Engineer: A loop arginine stands out in this site, a positive charge in the company of aspartates. The target is a bacterial polymerase nucleotidyl transferase domain-containing protein.

Target sequence: MTATLQSVTDKVLPVLKEAGVTKSSLFGSYVRGDYRKDSDVDILVELPKGNSLLDLVRLEKKLEKALGKRVDLLTYNSVHPLLKDYISKDQLQIL

Starting nanobody: DVQLVESGGGLVQPGGSLRLSCAASESTSSYYNMAWYRQGPGEQRELVAVILYNGNADYADSVKGRFTISRDNAKNMVYLLMSNLRPEDTAVYYCNRRVSGPWGQGTQVTVSS

In silico complex, binder last:
């Protein structure tokens, strides 16, 4: 795991744990290593039971605050099929 | 960044209806979640509704049963059908994929008797 990827993980994990998330992965350019300074951080989560899609958006805001970067937050079971191939090749489970 | 243009706002009487539209500049917007937000006079911007790429949606309690978010991924469009409008629904309405912007101009909805 690169130093940059570890830094992202270290900032993301406390926020996820506080929100009750127990399964999460990074994907996209940060996992591939071809990110730029303005690249989004791509994150998958499994929402805790009872959470709404509004809670997903609120969690995304907290992650953006913690990282100081834009975040694309998706759930494992609602990923667009065209993204699934990219994610399966470049996924790193962090939680 | 995807350009998002909101439209469909206007002046309407209480109990009336409006349909807001959000046009996206790129087809990749269909891969992601989309949301409507609103900002009333002197208020902070609040989340109104969220829709996933597959059409699953949730709503703020204040609008449940009155508002319906939908999307047409072939046209890169997101809609907000607002029914039974109340004066407290008066706001500038914004669509966005992101929680922090950048924000467009929005579309003004005014509910007044």

Analyst: That arginine is the target's R70, with D40 and D72 nearby. The site also offers a helical face from L53 to E64 and a stretch from S78 to L83. Numbering is sequential along each chain. Every structure and outcome here is a computed view of the interface, and none is a laboratory measurement.

Engineer: The reference is the best design so far, and substitutions are always in the binder. What about D58S with V99L?

Analyst: D58, in CDR2, packs against target L53 and hydrogen-bonds to its backbone. V99, in CDR3, rests on target V57, E60 and K61. The predicted effect is strongly negative. Serine drops the hydrogen bond and leucine loses E60, so either could be responsible.

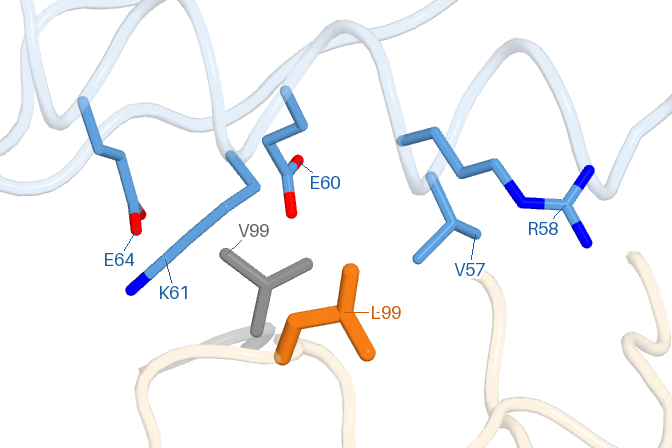
V99L near target V57, E60, K61 and E64, with the old side chain gray, the new one orange and the target blue. The close-ups each come from a single predicted structure, whose polar contacts are dashed; the text follows the consensus of the predictions, so the two can differ.

Engineer: And Y31F with D58E?

Analyst: Y31, in CDR1, lies against target H80, L82 and L83, while D58 holds target L53. The pair is predicted to impair binding. Those contacts survive and glutamate also reaches target S52, so the contacts leave the loss unexplained.

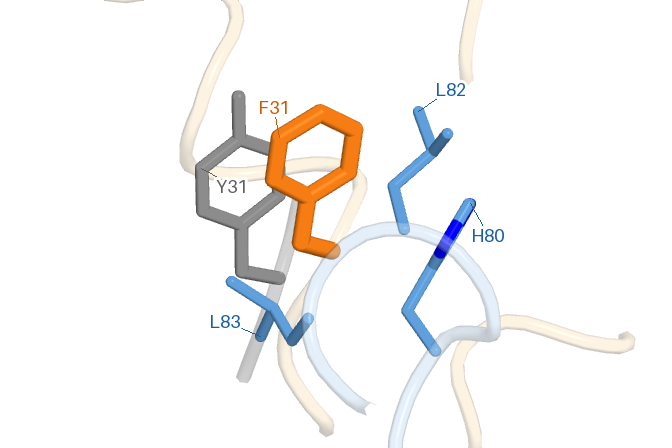
Y31F beside target H80, L82 and L83.

Engineer: Suppose the step is D58T and V99R.

Analyst: Again this replaces the partners of target L53 and of V57, E60 and K61. It is predicted to be severely damaging. No reliable docking emerges, though threonine may be too short for the backbone bond and arginine too long for the helix face.

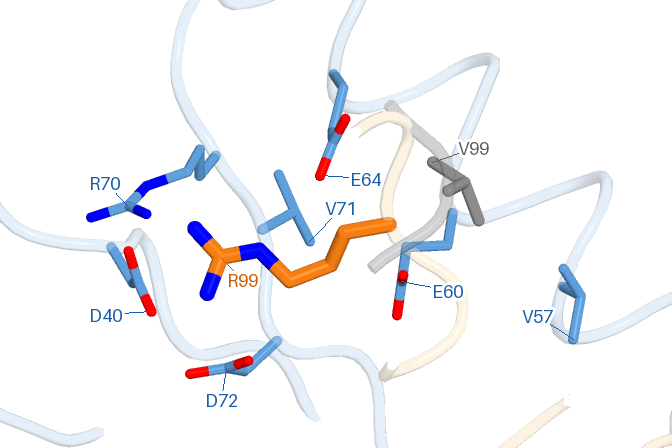
V99R overlaid on the reference pose, near target V57, E60, E64 and R70.

Engineer: What do L52K, N54I and Y59L do in CDR2?

Analyst: L52 leans on target L53, while N54 and Y59 only graze target S78 and L54, respectively. The predicted effect is negative. Lysine keeps L53 and adds S78, but isoleucine has no stable partner. A charge beside the target's leucine may be costly, though nothing isolates it.

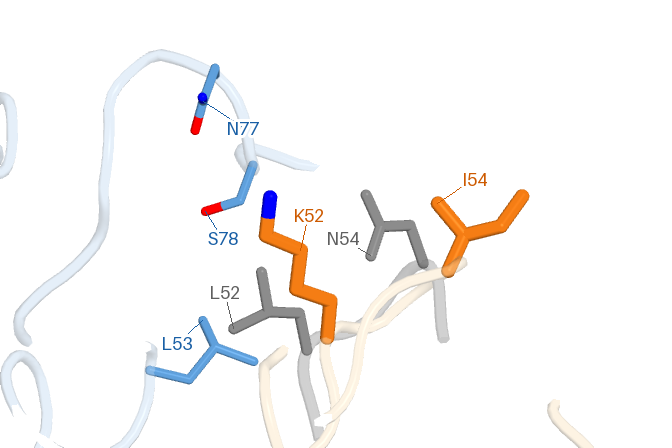
L52K and N54I near target L53, N77 and S78.

Engineer: How about L52F with V99A?

Analyst: L52 covers target L53, and V99 covers V57, E60 and K61. Predicted binding is heavily impaired. The model finds no dependable arrangement. Phenylalanine might crowd one patch while alanine underfills the other.

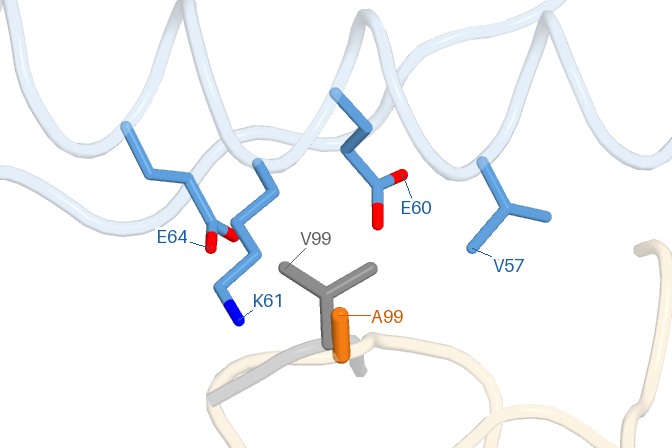
V99A beside target V57, E60, K61 and E64.

Engineer: Take Y53W with V99R.

Analyst: The binder's Y53 spans target S78 through P81, and V99 sits on the helix. The predicted effect is sharply negative. Tryptophan keeps its patch and bonds to the backbone of target S78, but arginine retains only K61. Lost helix packing is a plausible cause, without clearing tryptophan.

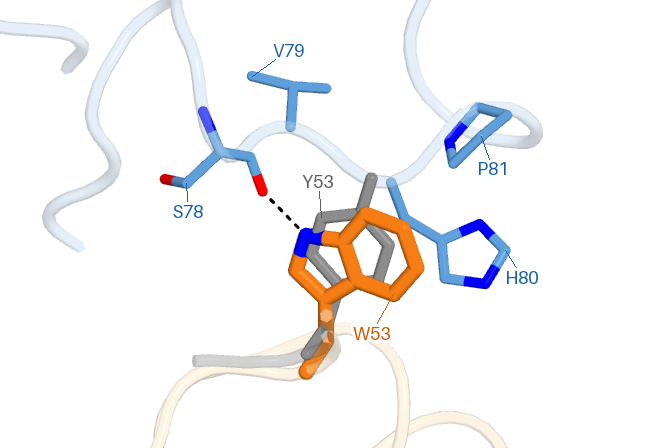
Y53W against target S78, V79, H80 and P81.

Engineer: What happens with N54S and S100T?

Analyst: N54 brushes target S78, and S100 in CDR3 hydrogen-bonds to target E64. These are predicted to be damaging. Serine still brushes S78, and threonine keeps the bond while adding packing, so the contacts offer no clear reason.

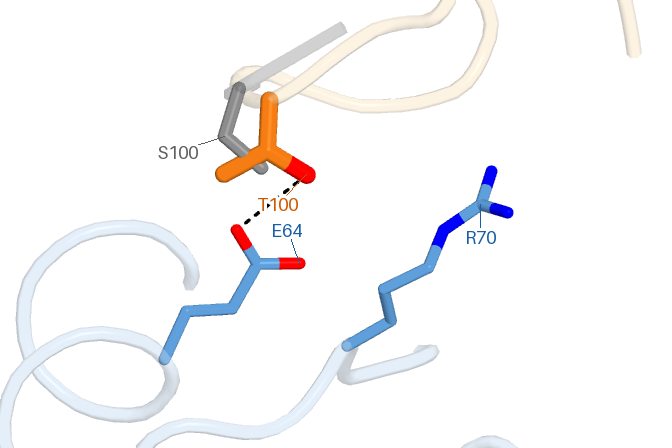
S100T near target E64 and R70.

Engineer: And Y31F with N33D, both in CDR1?

Analyst: Y31 touches target H80, L82 and L83, and N33 hydrogen-bonds to the backbone of target L73. This is predicted to impair binding greatly. Neither new residue holds the target, and the binder's Y32 and R98 lose target D72. Aspartate is the likelier culprit, since F31 kept its contacts earlier. It lacks asparagine's side-chain donor and brings negative charge toward an acidic patch.

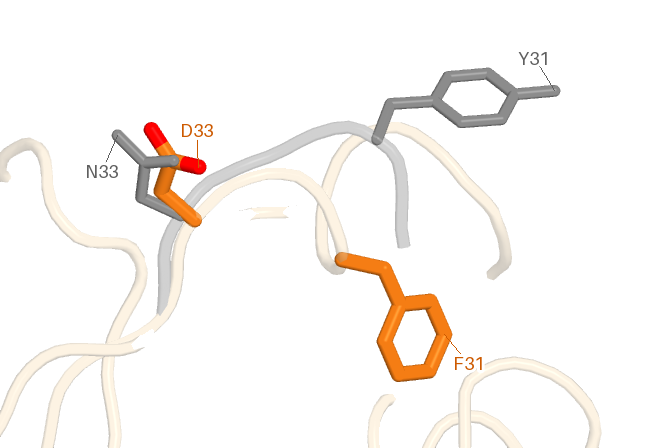
Y31F and N33D, with the old binder overlaid on the new pose and no target residue near enough to draw.

Engineer: Consider Y53N and R98N.

Analyst: Y53 covers target S78 through P81. R98, in CDR3, forms salt bridges with target D40 and D72 but also lies against the like-charged R70. The predicted effect is negative. N98 exchanges those contacts for a bond to the backbone of target V71, while N53 loses its hold. The missing aromatic ring may be the greater cost.

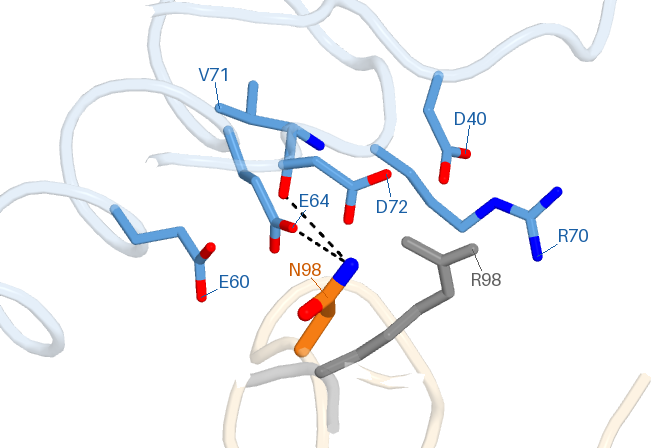
R98N among target D40, R70, V71 and D72.

Engineer: What about L52Y with D58I?

Analyst: Both old residues touch target L53, with D58 also bonding to its backbone. The pair is predicted to be highly damaging. The binder's placement becomes uncertain. Isoleucine's side chain cannot hydrogen-bond, and tyrosine may be too bulky here.

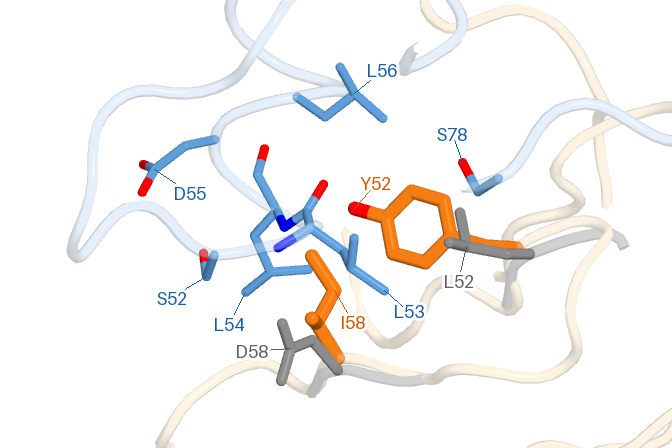
D58I and L52Y overlaid on the reference pose, around target S52, L53 and L54.

Engineer: Now L52I, N56Y and S100K?

Analyst: L52 rests on target L53, the binder's N56 only skims it, and S100 bonds to target E64. Together they are predicted to impair binding. Isoleucine and tyrosine both pack against L53, but lysine meets E64 without a hydrogen bond or salt bridge. Extra packing perhaps fails to repay the lost bond.

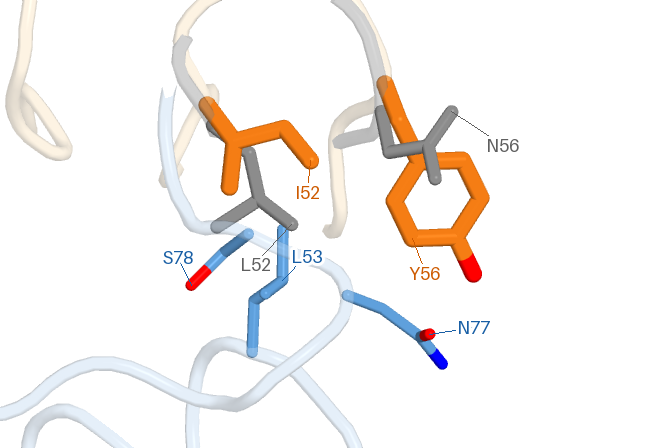
L52I and N56Y near target L53, N77 and S78.

Engineer: How does N56D with R98Y fare?

Analyst: N56 skims target L53, and R98 bridges target D40 and D72 beside R70. The step is predicted to improve binding, and this design becomes the reference. D56 remains peripheral, while Y98 hydrogen-bonds to D40 and packs against it and R70. Relief of charge repulsion is a reasonable inference, though N56D may contribute.

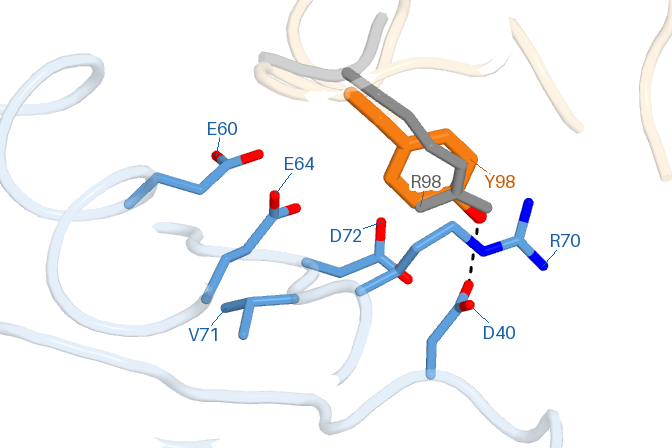
R98Y among target D40, R70, V71 and D72.

Engineer: On that reference, what do N33F and N54K do?

Analyst: N33 holds the backbone of target L73, and N54 is at the edge of target S78. The predicted effect is very negative. Phenylalanine lies against target V57 and E60 instead, and the binder's Y31 and Y32 lose or exchange partners. With K54 still marginal, losing the backbone anchor probably displaces CDR1.

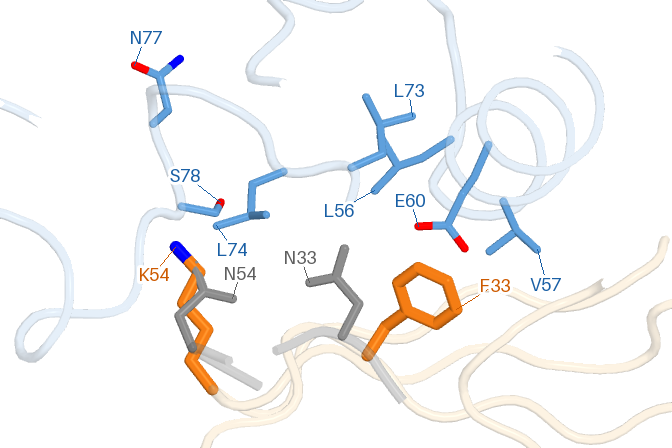
N33F and N54K near target V57, E60, L73 and S78.

Engineer: And L52F, Y53S and R97T?

Analyst: L52 touches target L53, Y53 now touches H80 and P81, and R97 in CDR3 forms salt bridges with target D40 and D72. Predicted binding suffers badly. No trustworthy complex forms, and with packing and charge altered together, blame cannot be assigned.

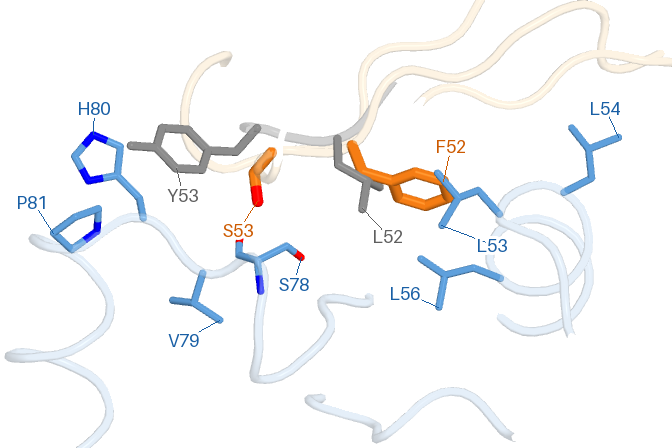
L52F and Y53S overlaid on the reference pose, near target L53, H80 and P81.

Engineer: What of L52Q with Y59L?

Analyst: L52 sits against target L53, and Y59 hardly reaches target L54. The pair is predicted to be advantageous, so both are carried forward. Glutamine keeps L53, adds target S78 and hydrogen-bonds to target T75, while the binder's Y53 and N54 gain bonds to S78. L59 stays peripheral. Glutamine probably suits this border between greasy and polar surface, although its effect is not isolated.

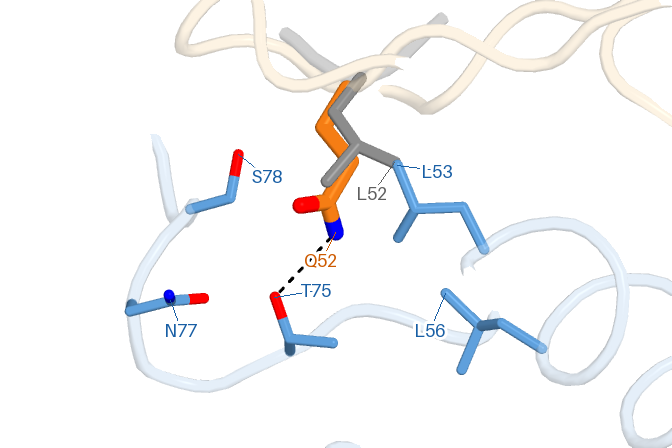
L52Q among target L53, T75 and S78.

Engineer: From there, take N54K, Y98N and V99P.

Analyst: N54 now bonds to target S78, Y98 engages target D40 and R70, and V99 lies across target V57, E60, K61 and E64. The predicted effect is positive, and all three enter the reference. The hydrogen bonds to S78 disappear, but N98 packs against R70 and bonds to target D72 and the V71 backbone. Proline keeps the helix contacts and may stiffen CDR3, where S100 gains a backbone bond to E64. K54 and N98 each appeared in a losing combination, so context seems to matter.

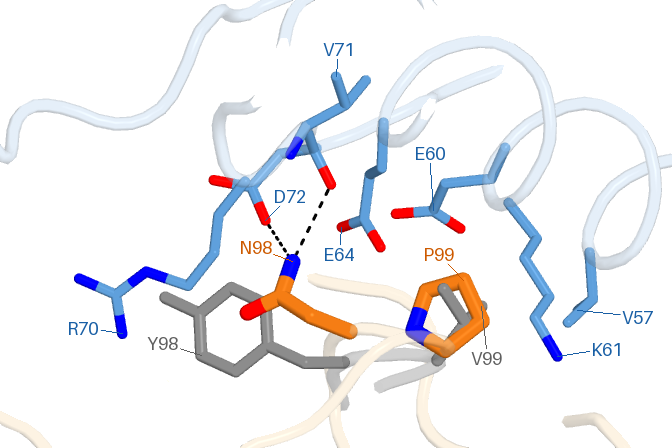
Y98N and V99P near target V57, E60, E64, R70, V71 and D72.

Engineer: How about Y31F with R97L?

Analyst: Y31 now touches just target H80, and R97 bridges target D40 and D72. They are predicted to be tolerated, with little change, and the reference stands. Phenylalanine adds target L82, while leucine gives up the salt bridges and only grazes target E60. Either those bridges are dispensable here or the added packing offsets them.

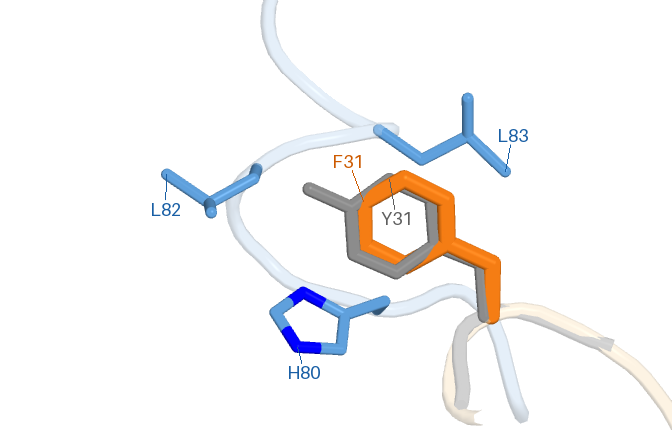
Y31F beside target H80, L82 and L83.

Engineer: And Q52D with P99A?

Analyst: Q52 touches target L53 and S78 and bonds to T75, while P99 spans the target helix from V57 to E64. This is predicted to impair binding. Aspartate retains only L53, and alanine loses V57 despite making a backbone bond to E64. Both side chains appear too short.

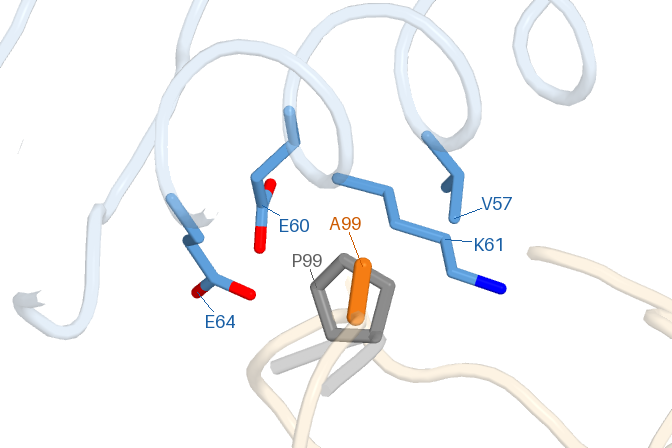
P99A beside target V57, E60, K61 and E64.

Engineer: What about Y53W, G101Y and P102R?

Analyst: Y53 lies on target V79, H80 and P81, while G101 and P102 in CDR3 scarcely meet target R70. The predicted effect is strongly negative. Tryptophan again bonds to the target S78 backbone, Y101 engages target D40 and R70, and R102 finds no lasting partner. However, N98 loses target R70 and D72, and P99 loses V57. Replacing glycine and proline may distort the loop.

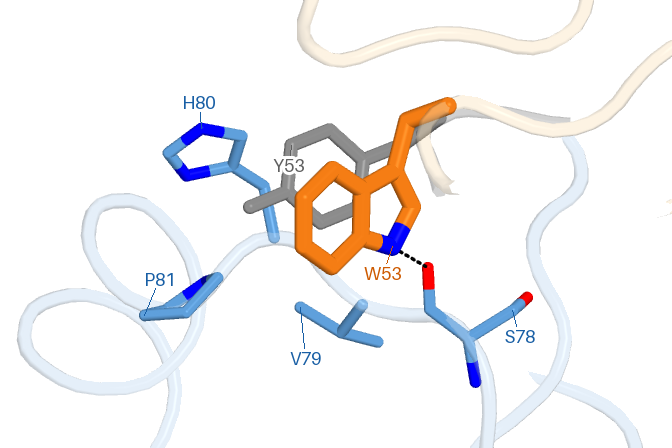
Y53W against target S78, V79, H80 and P81.

Engineer: Which design comes out best overall?

Analyst: The one carrying L52Q, N54K, N56D, Y59L, R98N and V99P. Its predicted binding is far better than the start's, and its interface is confidently modelled.

Its sequence: DVQLVESGGGLVQPGGSLRLSCAASESTSSYYNMAWYRQGPGEQRELVAVIQYKGDADLADSVKGRFTISRDNAKNMVYLLMSNLRPEDTAVYYCNRNPSGPWGQGTQVTVSS

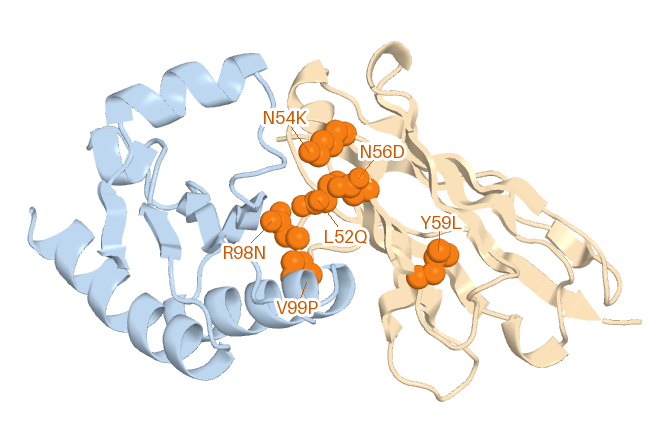
The final complex, with the target pale blue, the binder pale orange and side chains differing from the start as orange spheres.

Engineer: So what does this target want from a binder?

Analyst: The predictions favor hydrophobic cover for target L53, L54 and V57, supplied by the binder's framework L47 and CDR2 V50, with compact proline at binder position 99 further along the helix. They favor keeping the binder's N33 and D58, which bond to the backbones of target L73 and L53, and S100 for target E64.

Binder position 52 does best with glutamine, long enough to reach target T75, and position 98 with a neutral hydrogen-bonding residue beside target R70. Aromatic rings at binder positions 31 and 53 cover the region around target H80, and Y32 rests on target D72. The binder's R97 pairs with the target's aspartates but may be replaceable.

The predictions disfavor aromatics at binder position 52, tryptophan at 53, longer or smaller side chains at 99, and bulky replacements at 101 and 102. Since every substitution came with others, these remain inferences from combinations.